# Side-chain preferences of a minibinder against an Echinacea tetratricopeptide repeat protein

An arginine stands among aromatic and aliphatic side chains on the helical surface of the target, a tetratricopeptide repeat protein from Echinacea. It presents a binder with both a charged tip and a long hydrocarbon stem.

Target sequence: MTDHTIVEADSSFSLGDFKMAEIKYSGFIDHSLHHLAGTESIDKELSLKLATALNNRGQIKYQRVDFAEAIEDYTLALQHRPDFAVAFYNRGQIHYRLGRFQEGISDFQHALAIKPDFPDCHLALQTAQEDMAEMREKTSGVSSNS

Starting minibinder, 73 residues: MTEEEIRRRIEEELEPLKAEYFRRMDAVAEKYLGGPPEPFGEEGVPEYLRAARKVRQDYERRAEAIRRRVRAQ

This arginine, target Arg97, initially faces the binder's second helix, while the first helix lies against target Val65 and Phe67. Each round mutates the best design so far, called the reference. All structures and effects on binding come from computer prediction, so they are plausible estimates rather than measurements.

## Round 1: Arg56Ile

Arg56Ile leaves the modelled interaction essentially unchanged. In the second helix, isoleucine keeps the original contacts with target Phe67 and Arg97 while removing a positive charge beside the latter. The binder shifts, gaining contacts with target Phe13, Leu123 and Thr127 but losing others, including a salt bridge to target Glu134, so gains and losses may cancel.

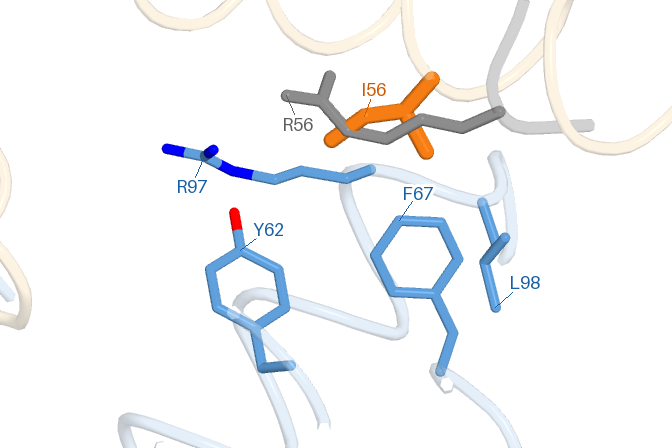
Arg56Ile beside target Tyr62, Phe67, Arg97 and Leu98, with the old side chain gray, the new one orange and target residues blue. Throughout, dashed lines are the polar contacts of just the one model drawn; some don't hold up in repeat predictions, and the text doesn't count them.

## Round 2: Phe22Arg

With Phe22Arg, the modelled interaction becomes much weaker. The first-helix phenylalanine rests on target Val65, a nonpolar partner that probably suits a charged side chain poorly. The mutant cannot be placed reliably.

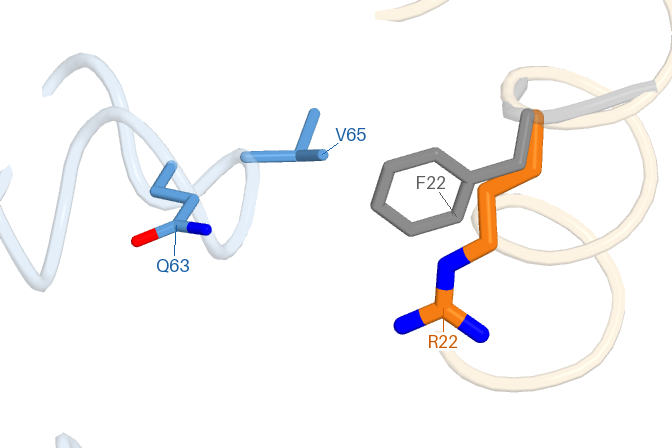
Phe22Arg, overlaid on the reference pose, near target Gln63 and Val65.

## Round 3: Lys18Asp

Lys18Asp greatly weakens the predicted interaction and leaves the binder's position uncertain. The first-helix lysine forms a salt bridge with target Asp66, despite lying near target Arg64. Reversing its charge plausibly turns that bridge into a repulsion.

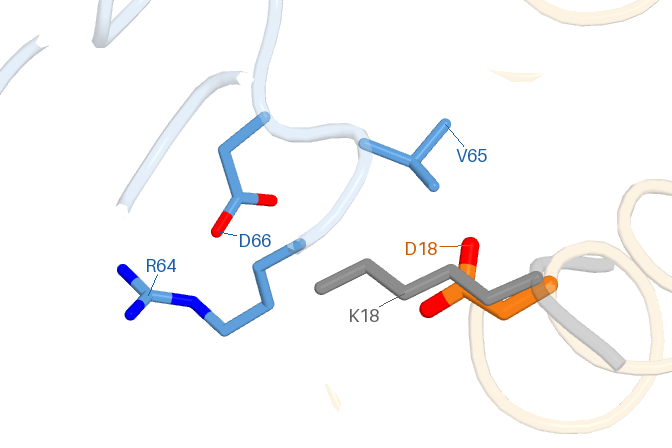
Lys18Asp, overlaid on the reference pose, near target Arg64, Val65 and Asp66.

## Round 4: Arg56Gln

The modelled interaction gets weaker with Arg56Gln, and no dependable arrangement emerges. Glutamine removes the charge just as isoleucine does, but its short, polar side chain may cover target Phe67 and Arg97 less well than isoleucine or arginine's long stem.

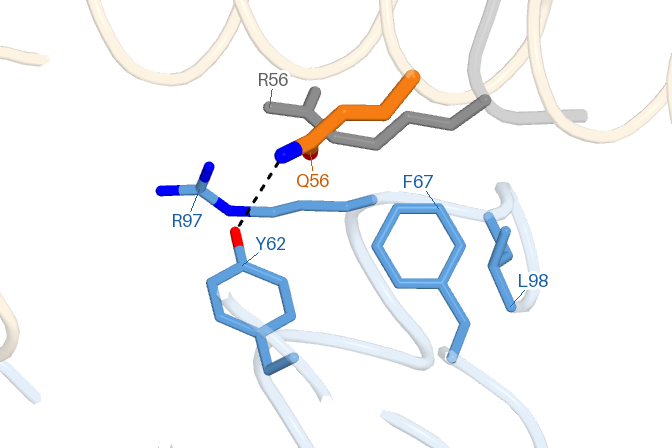
Arg56Gln beside target Tyr62, Phe67, Arg97 and Leu98.

## Round 5: Gln57Trp and Tyr59Val

Together, Gln57Trp and Tyr59Val make the modelled interaction far weaker. In the reference, these second-helix residues hydrogen-bond to the target backbone at Leu98 and Val65, respectively, and the tyrosine also touches target Phe67. Added bulk at one position or a lost ring at the other could be responsible, but the mutant's contacts are unresolved.

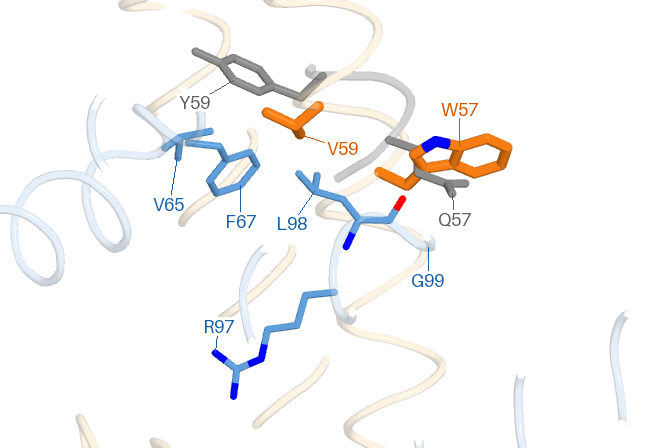
Gln57Trp and Tyr59Val near target Val65, Phe67 and Leu98.

## Round 6: Lys18Ser

Lys18Ser yields a much weaker predicted interaction, without a trustworthy placement. Since a neutral residue is also costly here, the starting design seems to depend on lysine's bridge to target Asp66, and repulsion need not explain the aspartate result.

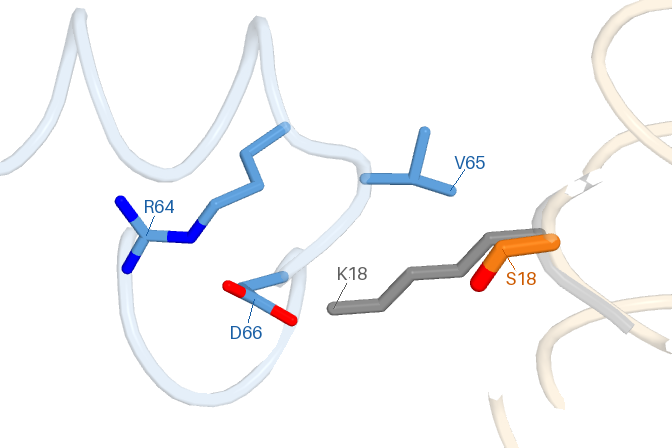
Lys18Ser, overlaid on the reference pose, near target Arg64 and Asp66.

## Round 7: Tyr59Asp and Glu60Val

Under Tyr59Asp and Glu60Val, the modelled interaction weakens sharply. The original pair covers target Val65, Phe67 and Leu98, whereas the mutant has no settled position. Trading a ring for a carboxylate beside this hydrophobic patch is a likely cost, though neither mutation is tested alone.

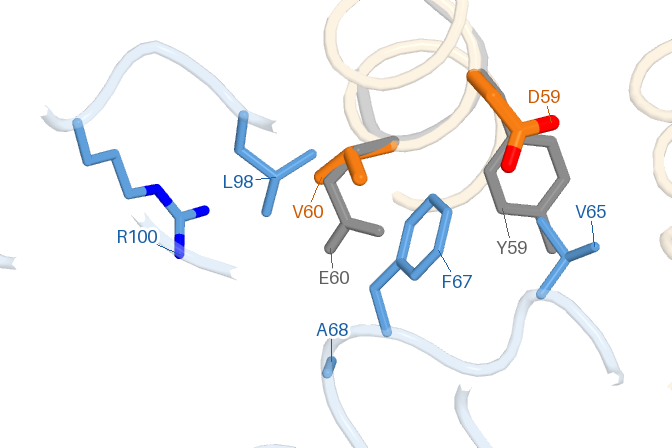
Tyr59Asp and Glu60Val, overlaid on the reference pose, near target Val65, Phe67 and Leu98.

## Round 8: Tyr21Phe and Gln57Asn

Pairing Tyr21Phe with Gln57Asn leaves the computed interaction far weaker and its geometry uncertain. The first removes a hydroxyl from a ring lying on target Val65 and Phe67; the second shortens an amide that reaches the backbone of target Leu98. Either conservative change could account for the loss.

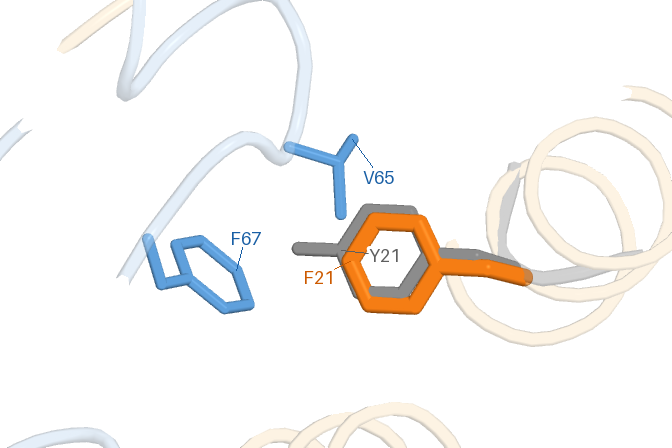
Tyr21Phe, overlaid on the reference pose, beside target Val65 and Phe67.

## Round 9: Gly44Ala

Gly44Ala strengthens the modelled interaction and enters the reference. The contacts do not explain this: neither loop residue steadily touches the target, and the only addition brings binder Arg50 near the similarly charged target Lys138. Alanine may instead restrict the loop's flexibility.

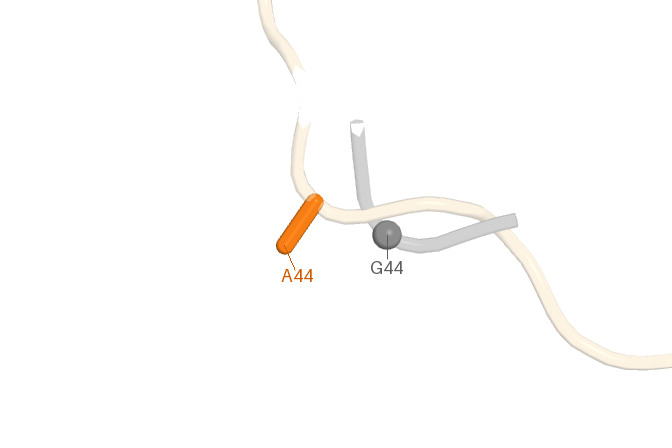
Gly44Ala, with no target residue close enough to draw.

## Round 10: Gly41Leu and Arg56Ile

The modelled interaction grows stronger with Gly41Leu and Arg56Ile, and both are carried forward. Where glycine has no steady partner, leucine reaches target Tyr89 and Phe118. Isoleucine retains target Phe67 and Arg97 and adds Tyr62.

The binder shifts, setting its Phe40 against target Phe13 and bonding its loop backbone to target Gln59 and Tyr89, while salt bridges to target Asp66 and Glu134 disappear. The neutral result of Arg56Ile in round 1 hints that the loop contributes, but the mutations may cooperate.

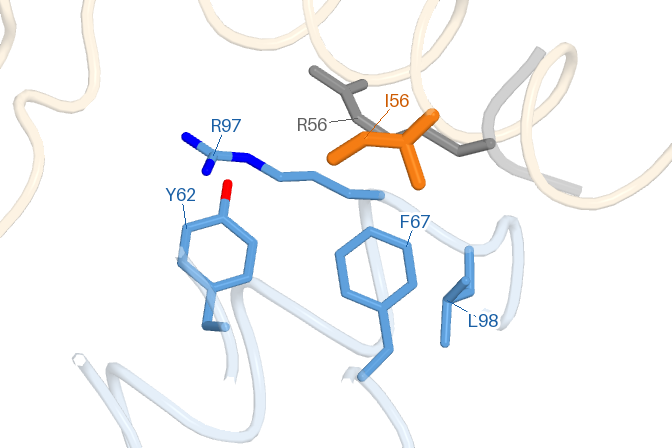
Arg56Ile among target Tyr62, Phe67, Arg97 and Leu98.

## Round 11: Phe22Met and Phe40Asn

Phe22Met with Phe40Asn makes the predicted interaction much weaker. In the reference, binder Phe22 lies on target Arg64 and Val65, and binder Phe40 on target Phe13 and Ser14. Both replacements merely graze the target, and the loop's backbone bonds to target Gln59 and Tyr89 are lost. New polar contacts elsewhere apparently cannot make up for the combined loss.

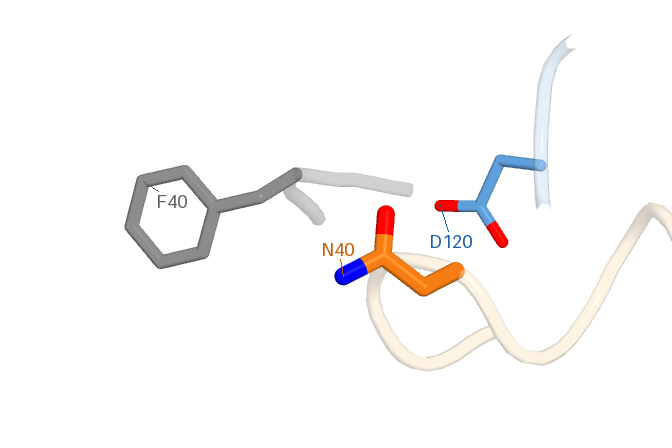
Phe40Asn near target Asp120, with the old binder overlaid on the new pose.

## Round 12: Glu42Leu and Glu60Ile

Glu42Leu and Glu60Ile give a stronger modelled interaction, and this design becomes the reference. Binder position 42 gives up a salt bridge to target Arg97 and a hydrogen bond to target Tyr62, but its leucine nestles among target Tyr62, Asn90, Gln93, Ile94 and Arg97. The loop backbone gains bonds to target Gln93 and Arg97.

Binder Ile60 keeps glutamate's partners, target Phe67 and Leu98, and probably suits their nonpolar character. Either mutation, or both, may supply the gain.

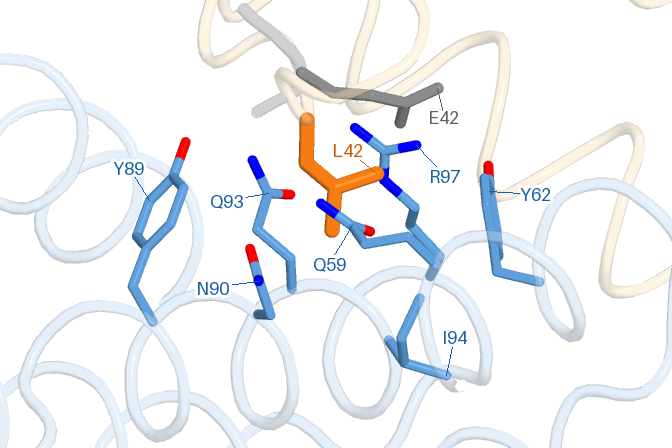
Glu42Leu among target Tyr62, Tyr89, Asn90, Gln93, Ile94 and Arg97.

## Round 13: Leu42Ala and Ala44Arg

A far weaker modelled interaction follows Leu42Ala and Ala44Arg, with no reliable binding geometry. Alanine probably underfills the leucine's pocket, while arginine may crowd the place where binder Ala44 now meets target Asp120 and Leu123. These effects cannot be separated here.

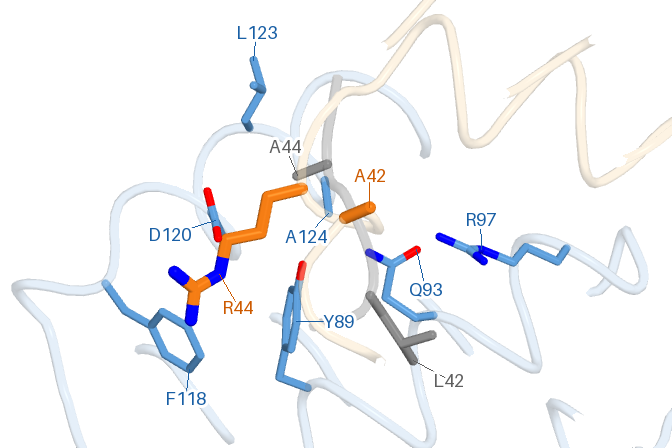
Leu42Ala and Ala44Arg, overlaid on the reference pose, near target Gln93, Arg97, Asp120 and Leu123.

## Round 14: Tyr21Lys and Ala44Val

Tyr21Lys and Ala44Val severely weaken the predicted interaction. Lysine substitutes a charge for the ring on target Val65 and Phe67, and branched valine may be too bulky beside target Asp120 and Leu123. With the mutant's placement uncertain, either explanation remains possible.

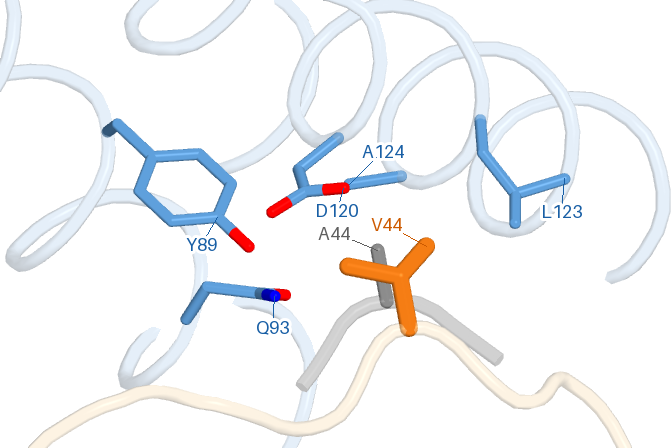
Ala44Val near target Asp120, Leu123 and Ala124.

## Round 15: Leu42Ile

Leu42Ile makes the modelled interaction weaker. Isoleucine still lies against target Tyr62 and Gln93 but loses Asn90, Ile94 and Arg97, and the backbone of binder Glu43 no longer bonds to that arginine. As the two side chains are isomers, the pocket appears to select for shape.

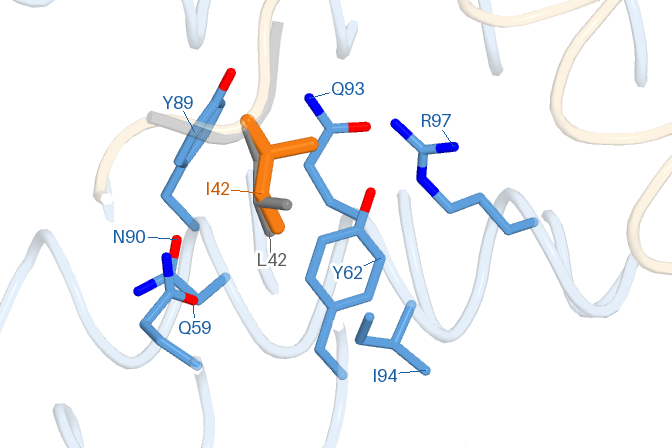
Leu42Ile among target Tyr62, Asn90, Gln93, Ile94 and Arg97.

## Round 16: Leu41Met

After Leu41Met, the modelled interaction is about as strong as before, so leucine stays. In the current reference it only brushes target Gln59 and Asp120. Methionine reaches target Tyr89 and Phe118, but those contacts appear to bring little net benefit.

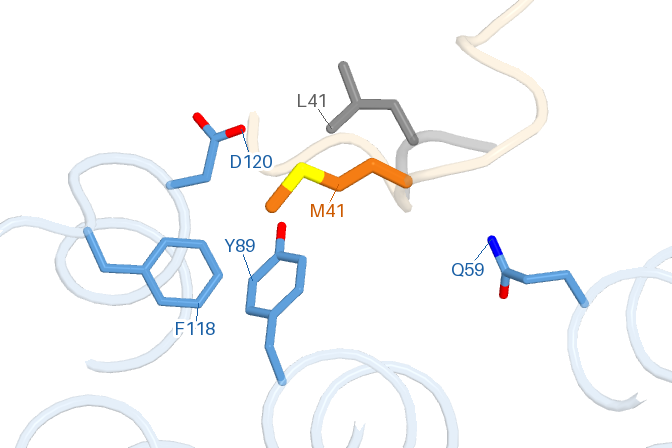
Leu41Met near target Gln59, Tyr89, Phe118 and Asp120.

## Round 17: Leu42Glu and Glu43Ala

Combining Leu42Glu and Glu43Ala leaves the predicted interaction much weaker. Glutamate restores the salt bridge to target Arg97 but forfeits leucine's packing, and the loop's backbone bonds to target Gln93 and Arg97 vanish. This fits a preference for filling the pocket over pairing charges, although Glu43Ala may share responsibility.

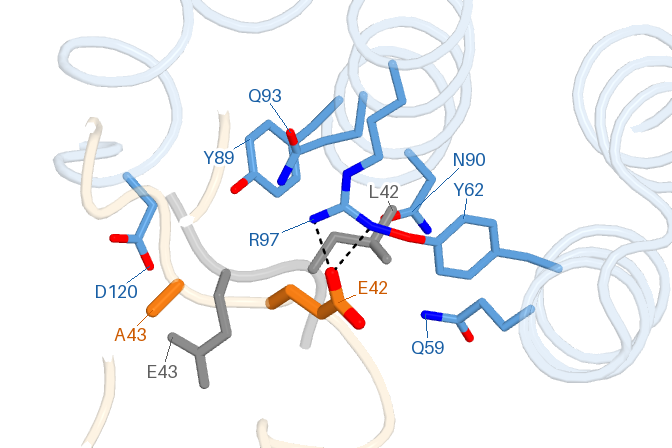
Leu42Glu and Glu43Ala near target Tyr62, Tyr89, Gln93 and Arg97.

## The resulting design and the target's preferences

The best design is that of round 12, carrying Gly41Leu, Glu42Leu, Gly44Ala, Arg56Ile and Glu60Ile. Its modelled interaction is far stronger than the starting design's, and its interface is predicted with confidence.

Final sequence: MTEEEIRRRIEEELEPLKAEYFRRMDAVAEKYLGGPPEPFLLEAVPEYLRAARKVIQDYIRRAEAIRRRVRAQ

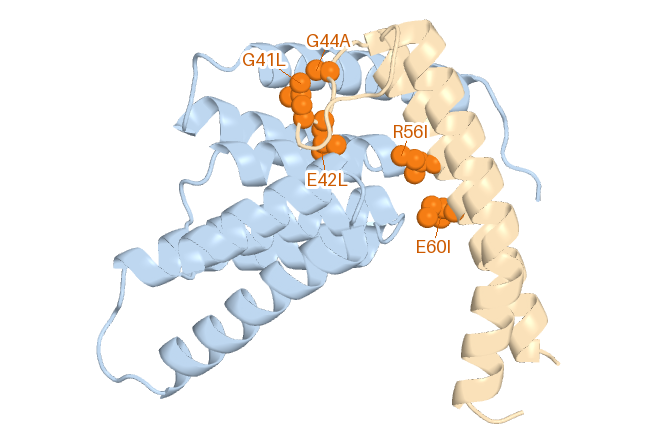
The final complex, with the target pale blue, the binder pale orange and side chains that differ from the start as orange spheres.

In the binder's loop, the predictions favor leucine at position 42, filling the pocket beside target Arg97 while the backbone bonds to target Tyr89, Gln93 and Arg97. They also favor alanine at 44 and keeping the ring at 40 against target Phe13. Position 41 accepts leucine or methionine.

Along the binder's helices, the favored design retains Tyr21, Phe22 and Tyr59 around target Val65, and Gln57 on target Leu98. Its isoleucines at 56 and 60 cover target Phe67, while its Arg50 and Arg53, never mutated, pair with target Asp131.

The predictions argue against isoleucine at binder position 42, arginine at 22, glutamine at 56 and, at least in the starting pose, aspartate or serine at 18. Paired mutations add more tentative warnings against removing interface rings, enlarging position 44, or making position 42 small or charged.